Nanobody mutations against an Enterococcus fibronectin type III-like domain

The site on this Enterococcus fibronectin type III-like domain-containing protein poses a problem of mixed chemistry. Glutamates, lysines and an arginine lie among hydrophobic side chains, and a nanobody must cover this surface while paying for the water it strips from the charges. All structures and outcomes here are computed, with effects on binding estimated from modelled interfaces and never measured.

Target sequence: MSYTTFSMSPISIKEKGKNCLKVTTTVSNKGSRDGYEVVQLYIGAQYGRYIRPTKDLVAYKKVFVKSGDSVTVSFELTNKDFKYYDEEFNEIIDDGAYWIMVGNDSSQALTNKEEIEVRINE

Starting nanobody, numbered sequentially along the chain: QVQLVESGGGLVQAGGSLRLSCAASGIKIKHRNMAWYRQDPGKQRALVARIETDGDIEYDDSVKGRFTISRDNAKNTVHLQMNSLKPEDTAVYYCNARALLSDVDYWGQGTQVTVSS

This is the structural model for those sequences.
């Protein structure tokens, strides 16, 4: 049984230079006890030349949040976070639309997502 | 297909005003920095104004206090309000966005601004 209740804000995605996206959310402790929340960042490609997972966990952070407080959590994504493998095991990245998703598990993350367009292959 | 389409250019007398608009399609501007550049004949494109994702704004010194850049993420548009126009503001004005996570830029076709004395 959980001793406290957390909520997460909608994610904010900001361009930071040429090869960096900053993904930010705020975790709020709505319960009566201090606790930890695990904040997970997923990427889901909407297109793929080859078979790949529909959702990839690319980062996580465990954060302590006092009762009644909020904590801002940020992640940085670069083009390497979008790689997967073709059938000959070469590293590839697809251009196109992606979901960026943040939650405390893979299911919650599906409800806290933003679409971006990525163009890495000239 | 990413497109940036500028509008609002034209001929105006010195001291007048114009409002340029840039409509984006195929990308969502809310996640990226947007800019206006201008190009005099025979010269390279020069930055006029940039508006960052977080709302930070940079202006070229020659336009500070006269031009205002703004964005409307819901309508996916960027604007440049141009007041107190001078003949030296005559140029083709281009809307610009960078493709995320790369060196590739998107450019519009440009809109002509001509300021007569």
């Amino acid at each position: 049984m959980s001793y406290t209740t957390f909520s997460m804000s909608p994610i904010s995605i900001k361009e930071k230079g040429k090869n960096c996206l900053k993904v930010t959310t705020t975790v709020s402790n709505k319960g009566s006890r201090d606790g930890y929340e695990v904040v997970q960042l997923y990427i889901g490609a909407q297109y793929g030349r080859y078979i790949r997972p529909t959702k990839d966990l690319v980062a996580y952070k465990k954060v302590f949040v006092k009762s009644g407080d909020s904590v801002t959590v940020s992640f940085e994504l670069t083009n390497k976070d979008f790689k997967y493998y073709d059938e000959e095991f070469n590293e590839i990245i697809d251009d196109g639309a992606y979901w960026i998703m943040v939650g405390n598990d893979s299911s919650q993350a599906l409800t806290n997502k933003e679409e971006i367009e990525v163009r890495i292959n000239e | 297909q990413v497109q940036l389409v500028e509008s609002g250019g034209g001929l105006v007398q010195a001291g007048g005003s114009l409002r340029l608009s840039c409509a984006a399609s195929g990308i969502k501007i809310k996640h990226r920095n947007m800019a206006w550049y201008r190009q005099d004949p025979g010269k390279q494109r020069a930055l006029v104004a940039r508006i960052e994702t977080d709302g930070d704004i940079e202006y070229d010194d020659s336009v500070k206090g006269r031009f205002t850049i703004s964005r409307d993420n819901a309508k996916n548009t960027v604007h440049l309000q141009m007041n107190s126009l001078k003949p030296e503001d005559t140029a083709v004005y281009y809307c610009n966005a960078r493709a995320l996570l790369s060196d590739v830029d998107y450019w519009g076709q440009g809109t002509q601004v001509t300021v007569s004395s």

Each step mutates the baseline, the best design so far. Mutations are always in the nanobody, and residues across the interface are marked as the target's.

1. H31L and R32W change CDR1, and Y106H changes CDR3. H31 hydrogen-bonds to the backbone of target I13, E15 and E115, while R32 and Y106 only graze the target. The result is a better predicted binder and becomes the baseline. L31 packs on target E115, I116 and E117, W32 lies on target E117 and R119 and hydrogen-bonds to E117, and H106 hydrogen-bonds to target E122. Nanobody K30 loses its salt bridge to target E114, and D56 gains one to target K14. Fuller coverage of this strand may help, though no mutation is tested alone.

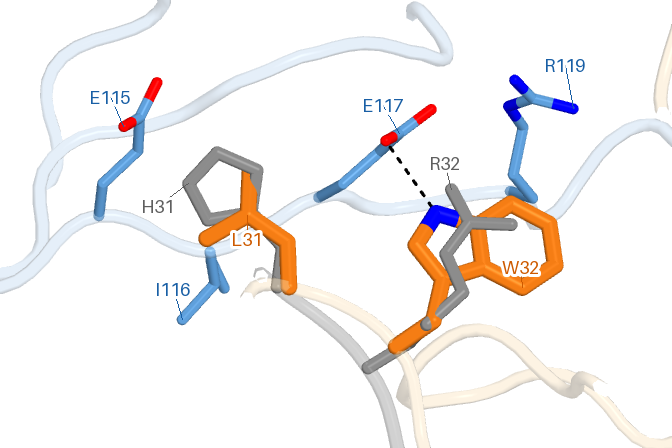
H31L and R32W by target E115, I116, E117 and R119, with the old binder laid onto the new pose, old side chains gray, new ones orange and target residues blue. In every panel, a dashed line is a polar contact in that particular model; the discussion ignores those that don't recur across predictions.

2. K28H replaces a CDR1 lysine that now lacks a steady contact, and A99Y enlarges a CDR3 alanine resting on target R119. This is a far poorer predicted binder, and the baseline stays. The model finds no reliable pose. Tyrosine may not fit where alanine sits, but there are no contacts to confirm it.

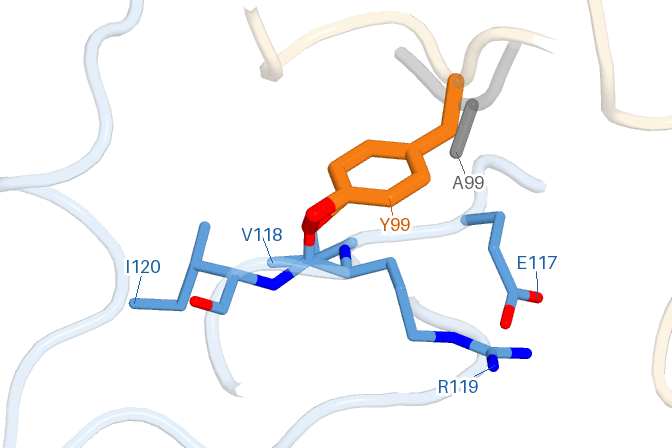
A99Y with target E117, V118, R119 and I120.

3. K28R changes the same unengaged lysine, and D54S removes a CDR2 aspartate that is salt-bridged to target K14 in the baseline. The pair gives a better predicted binder and is carried forward. R28 forms a salt bridge with target E115, while S54 packs on target K14. Arginine's reach plausibly helps, and D56 may make a second acid near that lysine unnecessary.

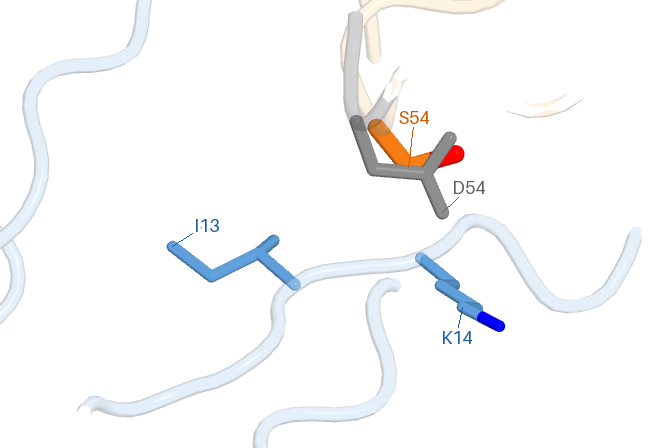
D54S with target I13 and K14.

4. D103T replaces a CDR3 aspartate that just brushes target K18. Predicted binding is about the same, so D103 stays. T103 packs on the lysine, a contact that seems to add little.

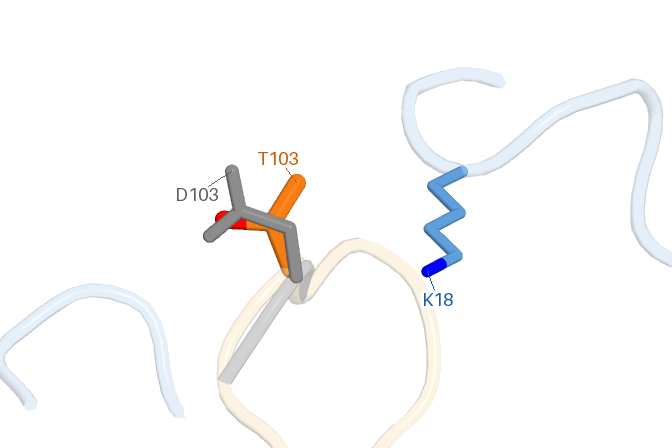
D103T beside target K18.

5. W32H shrinks the ring that covers target E117 and R119 and hydrogen-bonds to E117. The mutant is a far poorer predicted binder and is dropped. H32 still packs on target E117 but loses both the hydrogen bond and the R119 contact. This single change suggests that the indole matters because it can span both residues while donating a hydrogen bond.

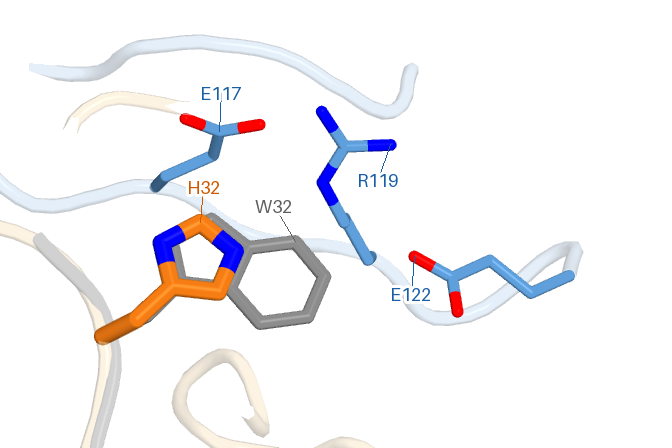
W32H with target E117, R119 and E122.

6. I27E, L31H and V104H come together. I27 grazes target R119, L31 packs along target E115 to E117, and V104 rests on target E122. The design is a much poorer predicted binder and is set aside. E27 makes a salt bridge with target R119 but sits near the like charge of E117. H31 hydrogen-bonds to target E115 and leaves I116, while H104 keeps the E122 contact. Nanobody W32 loses its hold on target E117, which may outweigh the new polar bonds.

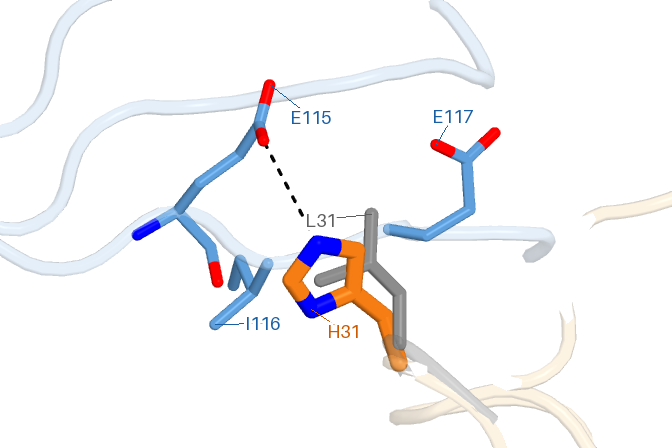
L31H with target E115, I116 and E117.

7. L31Y and W32Y put tyrosines at the two positions covering target E115 to E117 and R119. Their combination is a far poorer predicted binder, leaving the baseline in place. Y31 keeps the packing and adds a hydrogen bond to target E115, but Y32 makes only glancing contact and R28 loses its salt bridge. Given step 5, removing the tryptophan is a likely cause.

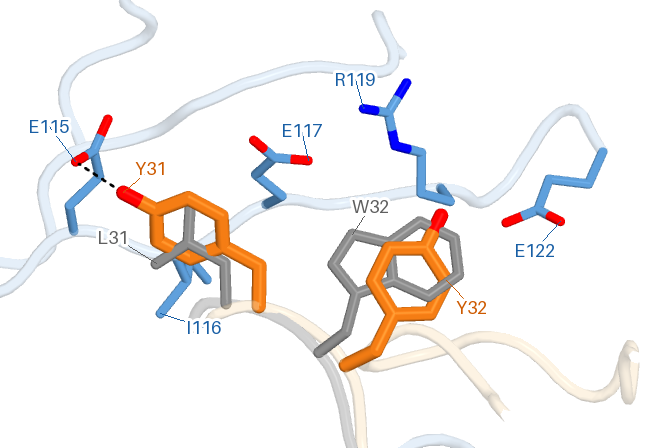
L31Y and W32Y with target E115, I116, E117, R119 and E122.

8. I27L swaps isomers at a CDR1 position that hardly reaches target R119. The design is neither a better nor a poorer predicted binder, and I27 stays. L27 is just as peripheral, so branching probably matters little here.

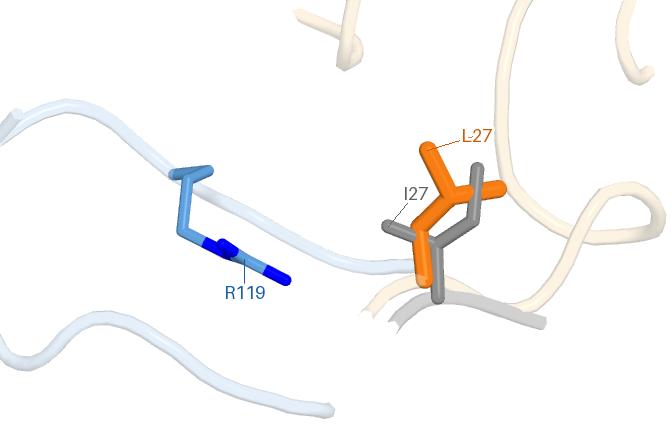
I27L near target R119.

9. G26N changes a glycine whose backbone hydrogen-bonds to target R119. L101R changes the CDR3 leucine packed against target N19, C20, L21 and F82. A poorer predicted binder results, and neither is kept. N26 has no stable contact. R101 hydrogen-bonds to target N79 and reaches V118 and I120, but gives up C20 and F82. A charge may be ill suited to this largely hydrophobic patch, though G26N could share the cost.

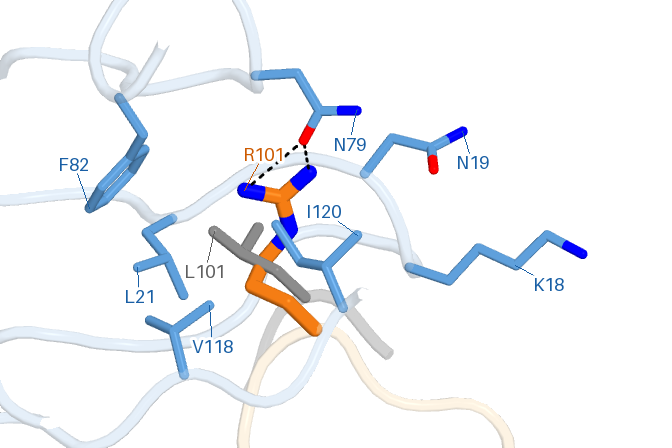
L101R with target K18, N19, L21, N79, F82, V118 and I120.

10. G26E puts an acid on the glycine that bonds through its backbone to target R119. Predicted binding is essentially unchanged, and the baseline holds. E26 keeps the bond and adds nothing, suggesting that glycine is not required.

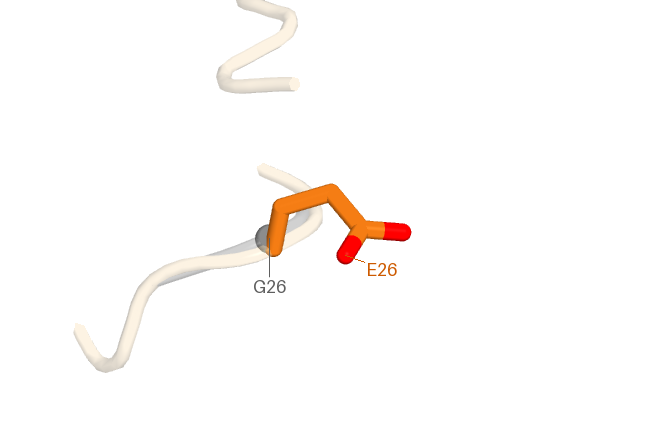
G26E, with no target residue close enough to draw.

11. R98W, L100K and D103E all alter CDR3. R98 forms a salt bridge with target E15 and packs on K18, L100 packs on target E15, L21 and I116, and D103 grazes target K18. This is a far poorer predicted binder and is discarded. W98 scarcely meets target E15, E103 finds no steady partner, and K100 keeps the leucine's contacts while adding a backbone bond to target E117. The lost salt bridge and a charge placed against hydrophobic residues are both plausible costs.

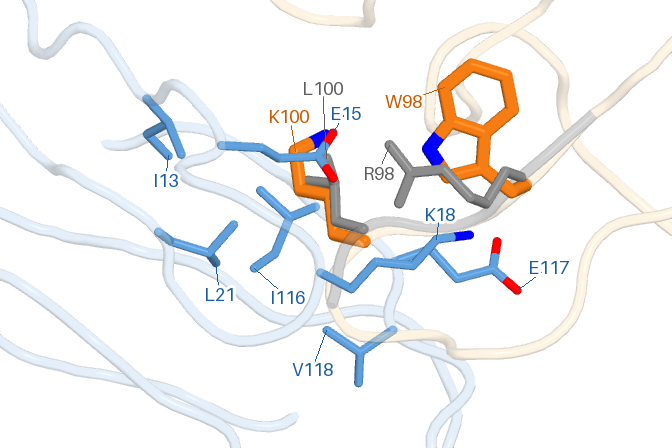
L100K and R98W with target I13, E15, K18, L21, I116, E117 and V118.

12. I29F, W32Y and H106Y introduce new aromatic side chains. I29 has no steady contact, W32 holds target E117 and R119, and H106 hydrogen-bonds to target E122. The triple mutant is a much poorer predicted binder and is not kept. F29 stays unengaged, Y32 retains only packing on target E117, and Y106 loses the E122 bond. Y32 resembles H32 in step 5, so it may account for much of the decline.

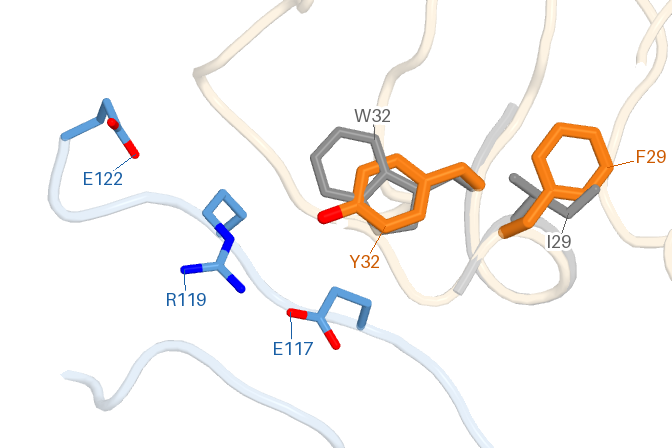
W32Y and I29F with target E117, R119 and E122.

13. I57L changes a CDR2 residue with no steady contact, D103I replaces the aspartate grazing target K18, and V104R replaces the valine on target E122. The design is a comparable predicted binder, so the baseline stands. L57 remains unengaged, I103 packs on target K18, and R104 packs on target E122 without a salt bridge. These positions appear tolerant, unless opposing effects cancel.

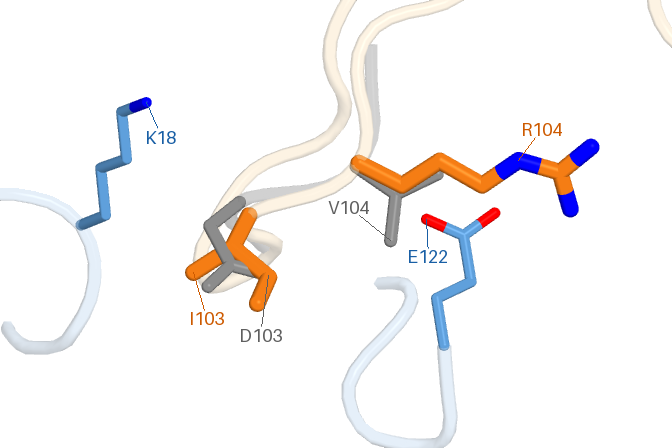
V104R and D103I with target K18 and E122.

14. D103R reverses the charge of the residue brushing target K18. It yields a better predicted binder, which becomes the baseline. R103 only skims target G17, K18 and N19, so its own contacts do not explain the gain. Nearby, nanobody L100 gains a backbone hydrogen bond with target R119, and L101 adds packing on target V118 and I120, although G26 loses its bond. The arginine may act indirectly by helping CDR3 settle against the hydrophobic patch.

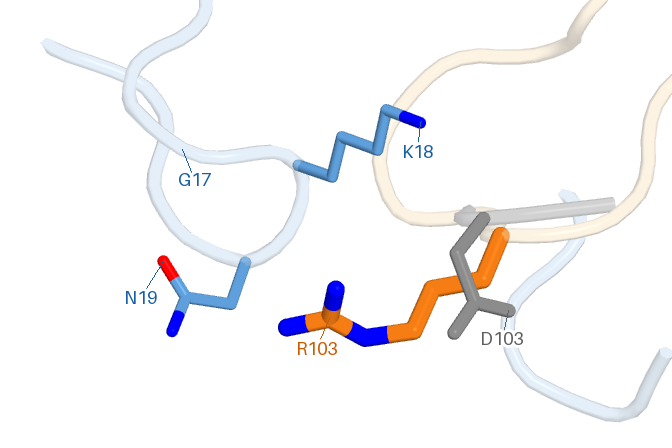
D103R with target G17, K18 and N19.

15. L31I changes the leucine on target E115 to E117, and R103K changes the arginine skimming target G17 to N19. These conservative swaps make a poorer predicted binder and are dropped. I31 touches the same residues, K103 grazes only target K18, and nanobody S54 leaves target K14. Such small differences do not clearly explain the result.

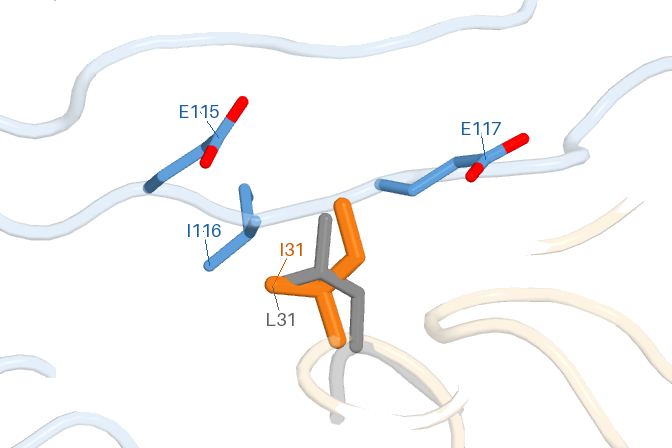
L31I with target E115, I116 and E117.

16. R28H, D56W and R98E replace residues salt-bridged to target E115, K14 and E15, respectively. The outcome is a far poorer predicted binder, and the baseline is retained. H28 and W56 have no lasting contacts. E98 pairs with target K18 but faces the like charge of E15, and W32 loses its hydrogen bond. The original charge pairs probably matter as a group, though their shares are unknown.

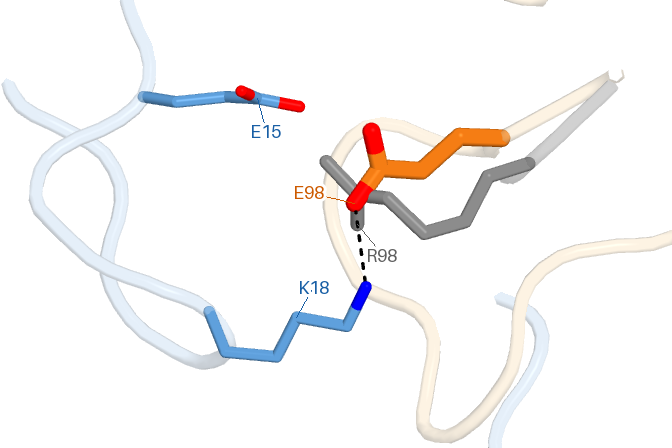
R98E with target E15 and K18.

17. S54D restores aspartate where serine packs on target K14, and R103T replaces the arginine near target G17 to N19. This design is a poorer predicted binder and is not adopted. Nanobody D54 and E52 both form salt bridges with target K14, and T103 packs on target K18, but the CDR3 contacts gained in step 14 vanish. Since threonine merely matches aspartate in step 4, losing R103 could explain the decline by itself.

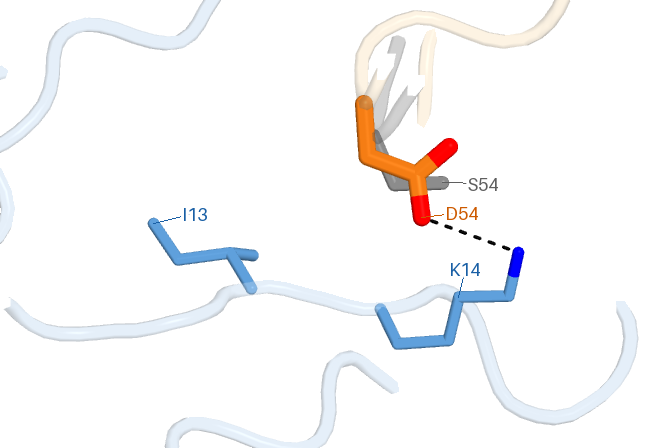
S54D with target I13 and K14.

18. L101I changes the leucine that packs on target N19, C20, L21, F82, V118 and I120 and bonds through its backbone to E15. R103Q neutralizes the arginine skimming target G17 to N19. Together they give a far poorer predicted binder and are rejected. I101 loses target C20, I120 and the E15 bond, and both new residues make backbone bonds with target R119. Nanobody W32 also loses its hydrogen bond. CDR3 seems to shift, and either mutation could be responsible.

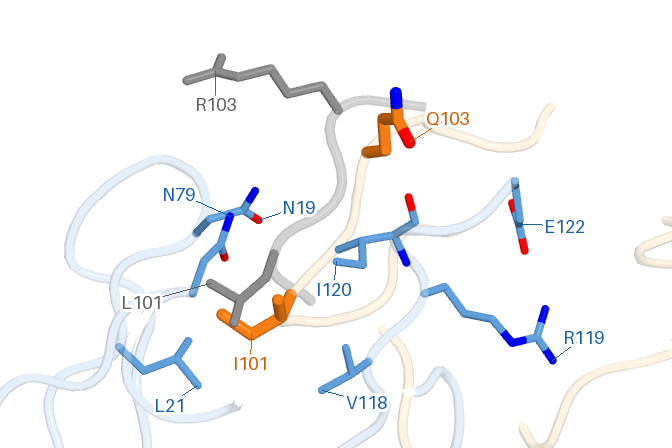
L101I and R103Q with target N19, L21, N79, V118, R119, I120 and E122.

The best design is the baseline from step 14, carrying K28R, H31L, R32W, D54S, D103R and Y106H. It is a far better predicted binder than the start, and its interface is modelled with confidence.

Final nanobody: QVQLVESGGGLVQAGGSLRLSCAASGIRIKLWNMAWYRQDPGKQRALVARIETSGDIEYDDSVKGRFTISRDNAKNTVHLQMNSLKPEDTAVYYCNARALLSRVDHWGQGTQVTVSS

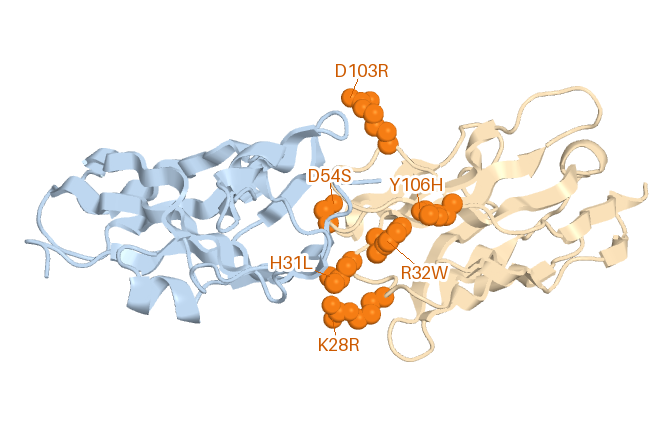
The whole final complex, with the target pale blue, the binder pale orange and side chains that differ from the start as orange spheres.

For this target, the predictions favor close packing bordered by matched charges. The clearest preference is tryptophan at nanobody position 32, spanning target E117 and R119. Arginine is favored at 103, apparently for its effect on CDR3. On evidence from combined mutations, leucine suits position 31 along target E115 to E117, position 100 against target L21 and I116, and position 101 in the patch around target L21, F82, V118 and I120. The favored polar pairings are nanobody R28 with target E115, D56 with target K14, R98 with target E15, and H106 with target E122.

Nanobody positions 26, 27, 57 and 104 tolerate some substitutions. The predictions argue against smaller rings at 32 and, less firmly, against bulk at 99, charges at 100 or 101, and an acid at 27 or 98 beside a target glutamate. They do not favor adding a salt bridge or hydrogen bond at the expense of the packing around W32 and L101.